Researcher: A methionine at the very start of the target's chain sits in the binding site, among loops bearing aromatic and other nonpolar side chains. The target is a tautomerase from Actinomycetes, and the design is a helical minibinder of 72 residues.

Target sequence: MPLIQVDLERGLYESSHEAISSAIHDAQIEALGIPADDRFQVFRPHAEGELKFDPGYNGVDRRSLLLIQVTAVHMYPVAVKRKFFETVVAKLAPLGVRAEDVLISLVENGFEDWYAGK

Starting binder: SEAELRELRATVEHLMVNFKKFARAAEGPDGGEEELAAFQKRYAENPGNPAVLEEMIKELMRAAYKYFKMIQ

Modelled complex:
Amino acid sequence: MPLIQVDLERGLYESSHEAISSAIHDAQIEALGIPADDRFQVFRPHAEGELKFDPGYNGVDRRSLLLIQVTAVHMYPVAVKRKFFETVVAKLAPLGVRAEDVLISLVENGFEDWYAGK
Amino acid sequence: SEAELRELRATVEHLMVNFKKFARAAEGPDGGEEELAAFQKRYAENPGNPAVLEEMIKELMRAAYKYFKMIQ
């Protein structure tokens, strides 16, 4: 059950949030091996000017920000996490989301740091 | 390549450690012992086979995730 939090421009949310949701979820299934029904996503659409970013960070031409914050239990080796990031970006590309505009941060916690209704 | 194979092996080894940790947290000291032994045997028999190692990575992630769900 990785938790996905997505901060994005309102226009992109309105046009594409279902497709973005599916792209991220499919990437979790393919790269992280989660069950298909295991979807926990929060979308936060923002008005113009609310998403602040460094356009040149890491030497790319970043024109917008699609921020994906992932909280996941500490069970994935670095190669698996790298594949997951690559897979998310690849599935977002057909939707018109530029790789340069994607920022993904993954925060790991312990198996004891979760409560899911019981 | 040799580098890719080394990375696959490291990934499998790391996942077996995580699988053991989660299985024991869910079921106690003997949790997942038969499954782990089977993974260890398969790894020992196939340390140079990228296809088997890639398959094991997928299986180990699913198996560890099963135990993680049990802990919740």

How do they meet?

Modeller: The structures and binding effects discussed here are all computed, and none is measured. Binder helix 1 runs from the target's A79 and R82, past P77 and M75, to F111. Helix 3 also meets the target's M75 and F111, and reaches its M1, L32, Y76 and W114. Each mutant is built on and compared with the best design so far, called the reference.

Researcher: What does E7->L do in helix 1?

Modeller: Binder E7 rests against target A79 and forms a salt bridge with R82. The mutant ranks worse. Leucine has no reliable pose, but it cannot pair with arginine's charge, which probably explains the loss.

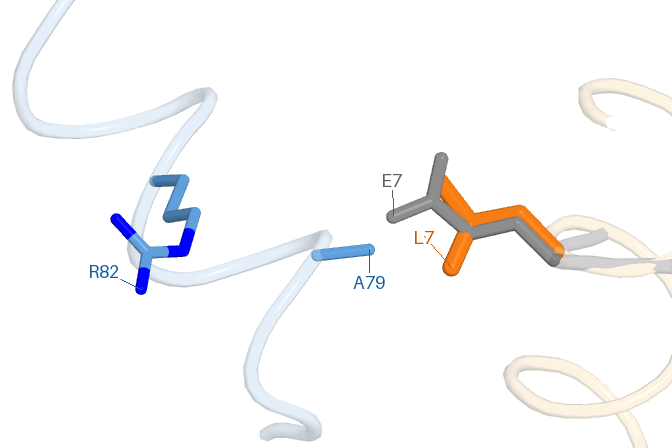
The E7->L edit beside target A79 and R82, with the old side chain gray, the new one orange and target residues blue. Here and below, any dashes link polar atoms that lie close in one sampled model; some don't hold up in repeat predictions, and the text doesn't count them.

Researcher: And N18->F together with A25->F?

Modeller: Binder N18 touches target M75 and hydrogen-bonds to its backbone, while A25 lies against target F111. The modelled interaction gets weaker. Neither ring can be placed with confidence; the missing polar group or the added bulk could be responsible.

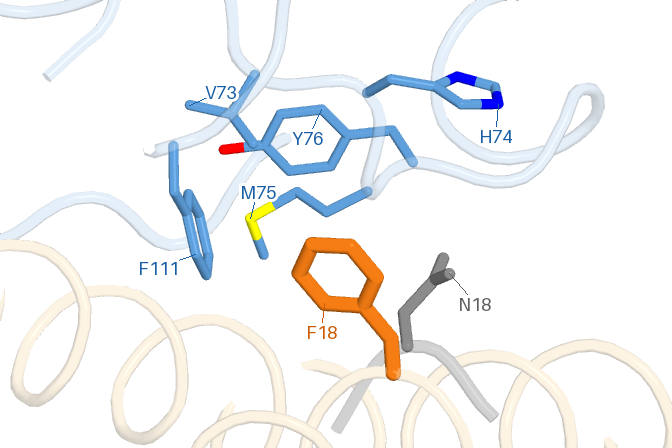
The N18->F edit with target V73, H74, M75, Y76 and F111.

Researcher: What about R62->H in helix 3?

Modeller: Binder R62 only grazes target G33. This mutant is inferior by the score. The histidine's position is uncertain, and so faint an original contact does not explain the result.

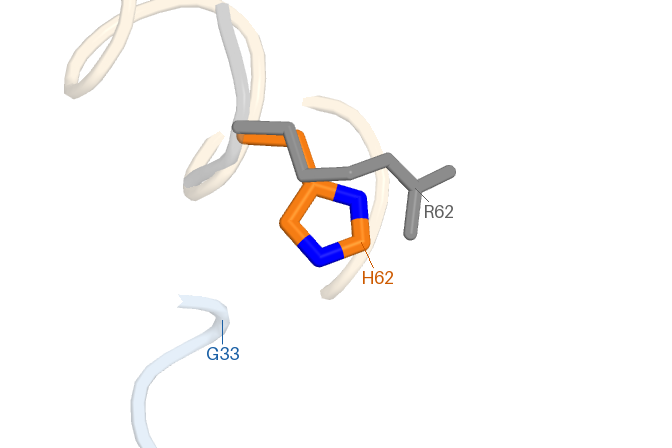
The R62->H edit near target G33.

Researcher: How does E7->R fare?

Modeller: It replaces the glutamate that meets target A79 and R82, and is expected to give a weaker binder. No dependable pose emerges, though arginine would plausibly repel R82. Both replacements here suggest that the negative charge matters.

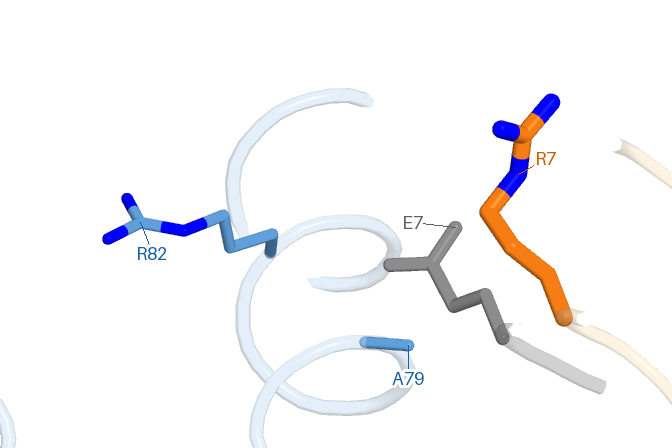
The E7->R edit with target A79 and R82.

Researcher: What happens with L15->Q?

Modeller: Binder L15 sits against target P77. The mutant ranks far worse, and its contacts are uncertain. A polar amide is probably a poor partner for the nonpolar proline ring, and it may also disturb packing between the binder's helices.

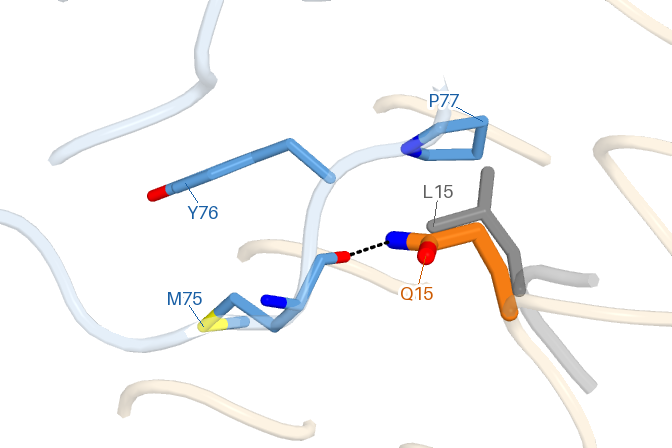
The L15->Q edit beside target M75, Y76 and P77.

Researcher: And F68->Y?

Modeller: Binder F68 nestles among target V73, F111 and W114. With tyrosine, the modelled interaction gets weaker. Its placement is unresolved, but the added hydroxyl may be costly to bury in these largely nonpolar surroundings.

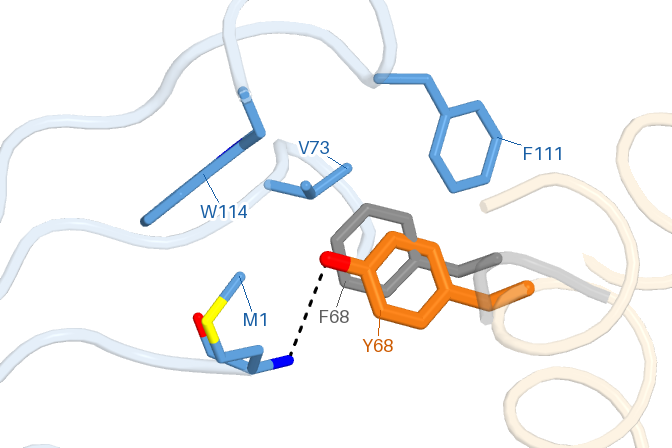
The F68->Y edit among target M1, V73, F111 and W114.

Researcher: What comes of A64->T?

Modeller: Binder A64 scarcely reaches target M75. The mutant ranks far better and becomes the reference. Threonine now packs against that methionine, so its larger, branched side chain probably fills space that alanine leaves open.

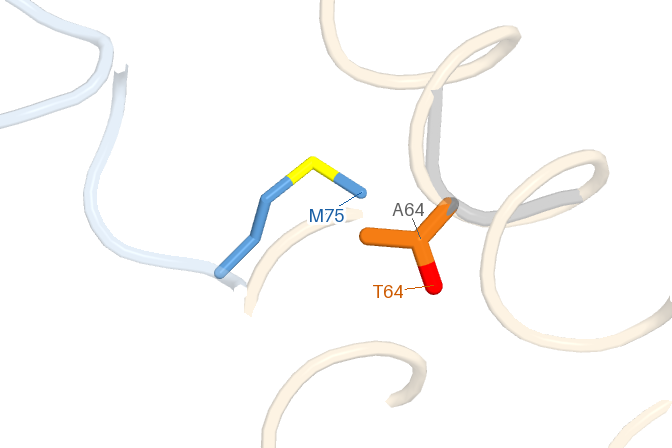
The A64->T edit next to target M75.

Researcher: With T64 in place, what do F22->R and A25->L do?

Modeller: Binder F22 touches target V73, M75 and F111, and A25 also meets F111. The modelled interaction gets much weaker. Arginine keeps only F111, and leucine finds no lasting partner. Binder N18, K21 and Y65 also lose their packing against target M75, F111 and I34, respectively. Removing the ring may loosen the wider interface, though the two edits cannot be separated.

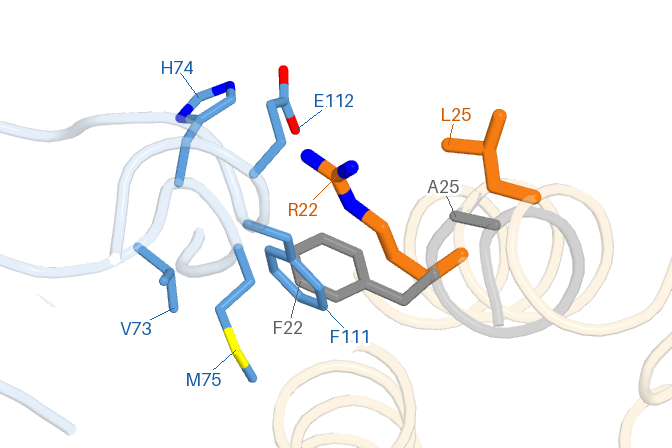
The F22->R and A25->L edits with target V73, H74, M75, F111 and E112.

Researcher: How about F22->G with Y65->D?

Modeller: Binder F22 has those same three partners. Binder Y65 lies against target M1, I34, P35, D38 and M75, and hydrogen-bonds to D38 and the M1 backbone. The mutant is far inferior by the score, with no trustworthy pose. Losing two large rings probably removes much of the packing; glycine may also destabilize the helix, and aspartate may repel target D38.

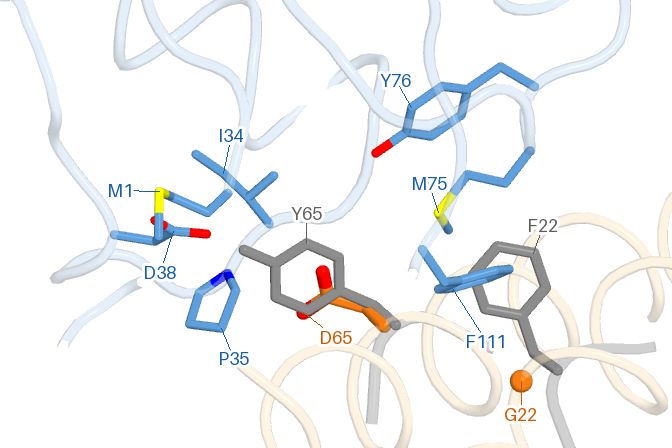
The Y65->D and F22->G edits with target M1, I34, P35, D38, M75 and F111.

Researcher: What does M61->L change?

Modeller: Binder M61 contacts target L32, Y76 and V80. The mutant is expected to be a stronger binder, and L61 joins the reference. Leucine touches the same residues, so the contacts alone do not explain the gain. Being less flexible than methionine, it may give up less freedom on binding.

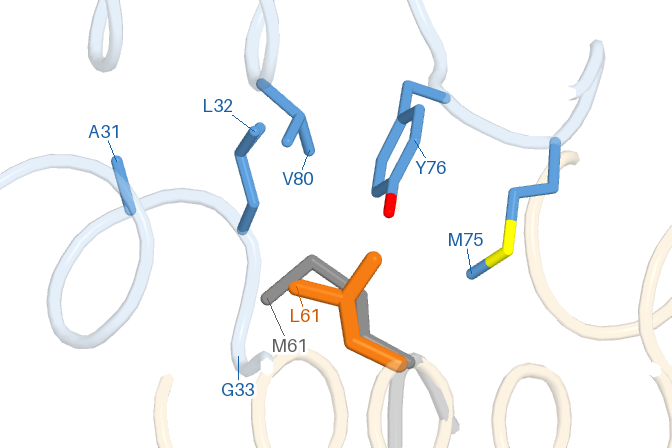
The M61->L edit among target residues including L32, Y76 and V80.

Researcher: And E27->Q with Y43->F?

Modeller: Neither binder E27 in helix 1 nor Y43 in helix 2 touches the target consistently. The mutant ranks about the same, so the reference stays. The new residues make no steady contact either, which probably explains the small effect.

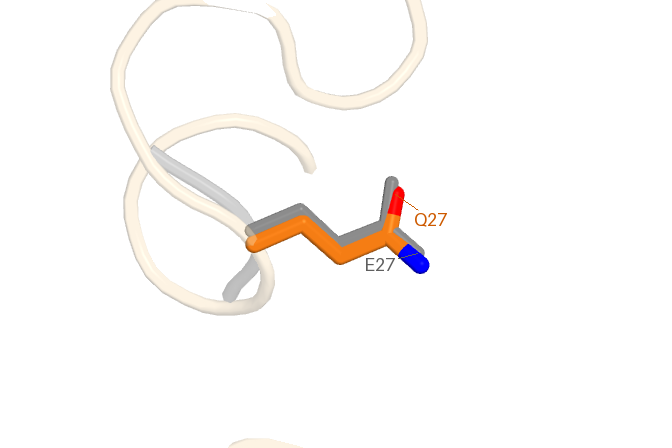
The E27->Q edit, with no target residue near enough to be drawn.

Researcher: What about L61->F?

Modeller: Binder L61 sits against target L32, Y76 and V80. This mutant is expected to be a much weaker binder. The ring has no reliable placement. Since methionine and leucine are both accommodated, phenylalanine is probably too bulky or rigid for the space.

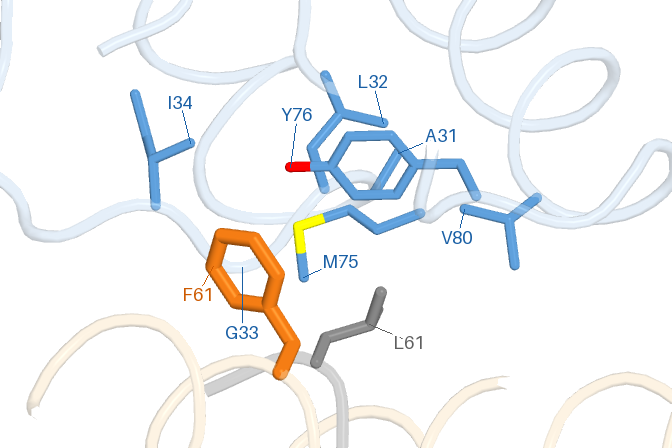
The L61->F edit with target residues including L32, I34, Y76 and V80.

Researcher: How do H14->F and N18->K do together?

Modeller: Binder H14 touches target P77, while N18 packs against target M75 and bonds to its backbone. The mutant is superior by the score, and both edits enter the reference. F14 covers target Y76 as well as P77. K18 lies along target H74 and M75, and hydrogen-bonds to H74 in place of the M75 backbone. Broader aromatic packing, the new bond or both could account for the gain.

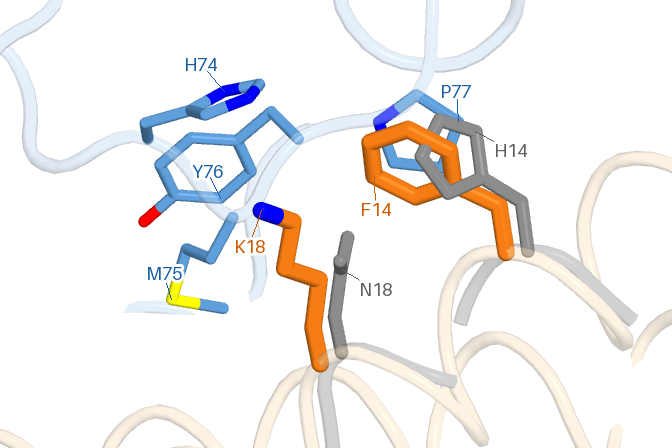
The N18->K and H14->F edits beside target H74, M75, Y76 and P77.

Researcher: What follows from I71->L?

Modeller: Binder I71 leans on target F111. The modelled interaction is essentially unchanged, and the reference keeps isoleucine. Leucine meets the same ring, suggesting that either branched, nonpolar shape serves here.

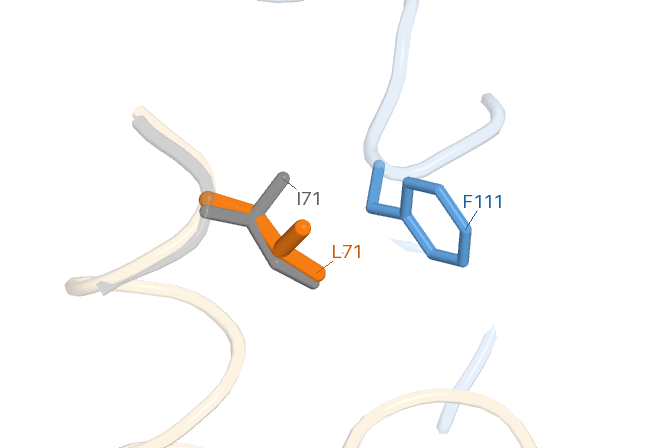
The I71->L edit next to target F111.

Researcher: And Q72->V, at the binder's end?

Modeller: Binder Q72 just brushes target M1, W114, A116 and K118. The mutant is about level by the score and is not carried forward. Valine packs against target M1, W114 and A116, and binder F68 gains contact with M1. Those additions bring no evident benefit, perhaps because a chain end is too mobile to profit from them.

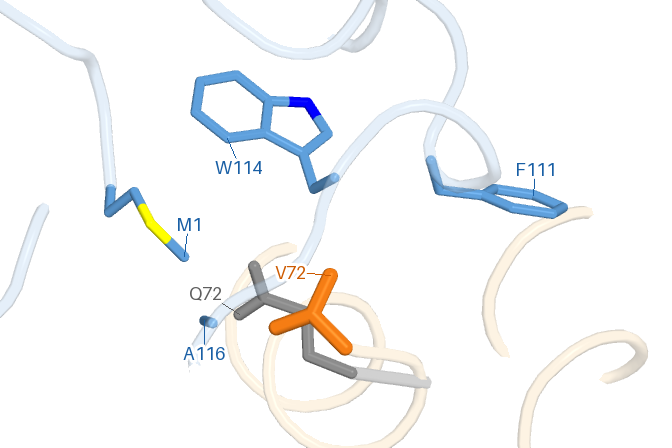
The Q72->V edit with target M1, F111, W114 and A116.

Researcher: What does K18->L do?

Modeller: Binder K18 touches target H74 and M75 and hydrogen-bonds to H74. The mutant ranks worse. Leucine retains both packing partners but cannot make the bond, and binder F14 loses contact with target Y76. The lysine's polar tip therefore seems useful, possibly also in keeping its neighbour positioned.

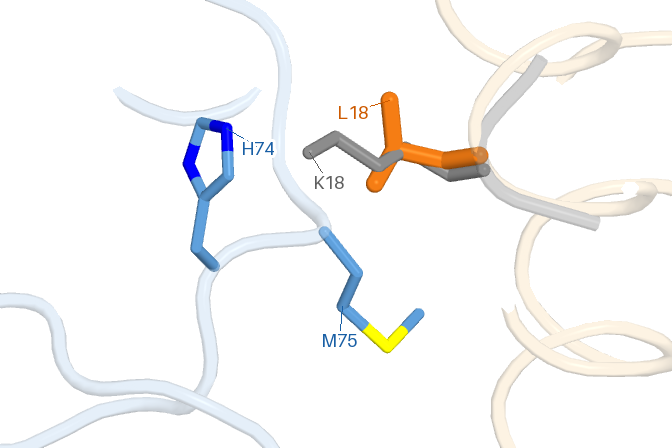
The K18->L edit beside target H74 and M75.

Researcher: How does F68->R turn out?

Modeller: Binder F68 meets target V73, F111 and W114. The modelled interaction gets far weaker. Arginine retains only V73, and binder K21 loses target F111, although binder Y65 picks up target P2. Taken with the tyrosine mutant, this suggests that the patch prefers a wholly nonpolar ring.

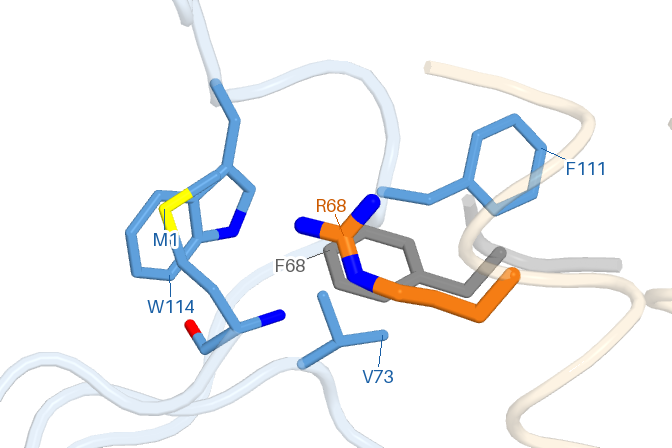
The F68->R edit among target M1, V73, F111 and W114.

Researcher: What about T11->S with F14->Y?

Modeller: Binder T11 touches target P77, and F14 touches target Y76 and P77. The ranking hardly moves, so the reference stands. Both new residues preserve that packing, and tyrosine adds a hydrogen bond to target H74. The bond may merely replace one with water, or the two edits may offset each other.

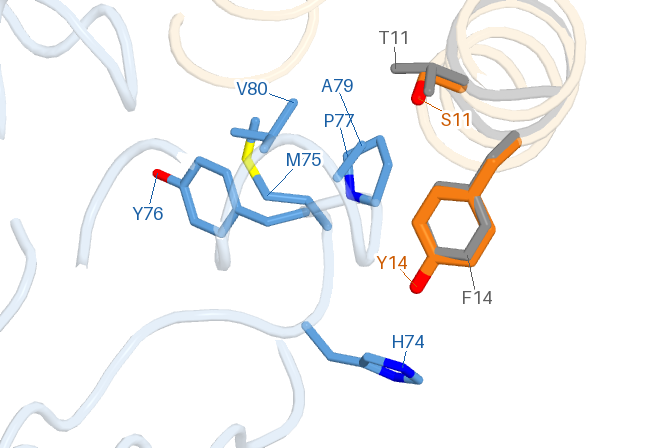
The F14->Y and T11->S edits with target residues including H74, Y76 and P77.

Researcher: And Y65->F with I71->R?

Modeller: Binder Y65 hydrogen-bonds to target D38 and the M1 backbone amid broad packing, while I71 rests on target F111. The mutant ranks far worse. F65 keeps the packing and adds target P2, but loses both bonds. R71 still touches target F111 and forms a salt bridge with E112, while binder K21 loses F111. The missing hydroxyl is a plausible cause, though the arginine may contribute.

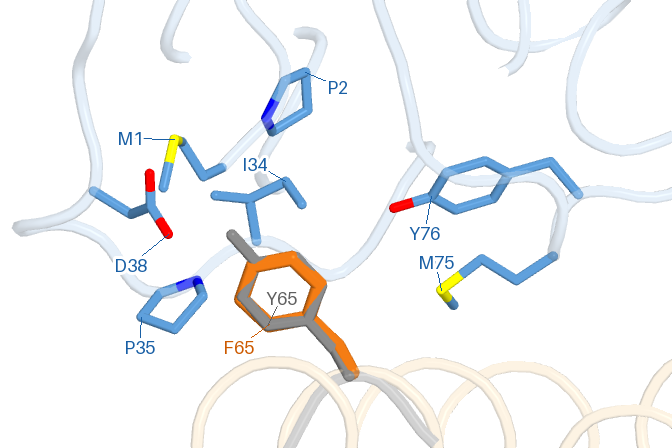
The Y65->F edit among target M1, P2, I34, P35, D38, M75 and Y76.

Researcher: Which design comes out best overall?

Modeller: It is the one carrying A64->T, M61->L, H14->F and N18->K. It ranks far better than the start, and its interface is predicted with confidence.

Final binder: SEAELRELRATVEFLMVKFKKFARAAEGPDGGEEELAAFQKRYAENPGNPAVLEEMIKELLRATYKYFKMIQ

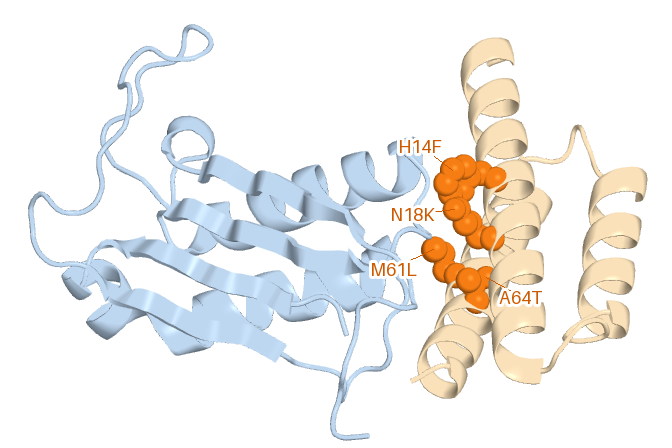
The whole final complex, with the target pale blue, the binder pale orange and the side chains that differ from the start as orange spheres.

Researcher: What does this target want from a binder?

Modeller: The predictions favor closely fitted nonpolar packing, supported by a few well-placed polar groups. On helix 3, they favor phenylalanine at 68 against target V73, F111 and W114, and tyrosine at 65, bonded to target D38 and the M1 backbone. Threonine at 64, reaching target M75, gives the clearest gain from a single edit. Position 61 does best with leucine, which in the final model touches target Y76 and V80.

On helix 1, they favor an acid at 7 for target R82, leucine at 15 for target P77, and phenylalanine at 22 across target V73, M75 and F111, although 22 is only ever changed alongside another position. An aromatic ring at 14 paired with lysine at 18 suits the target's loop from H74 to P77.

They argue against polar replacements at binder positions 15 and 68, a bulky ring at 61, and giving up the charge at 7 or the hydrogen bonds at 18 and, probably, 65. Binder R62 also seems worth keeping despite its slight contact. Extra contacts alone, such as those at the binder's end, do not ensure stronger predicted binding.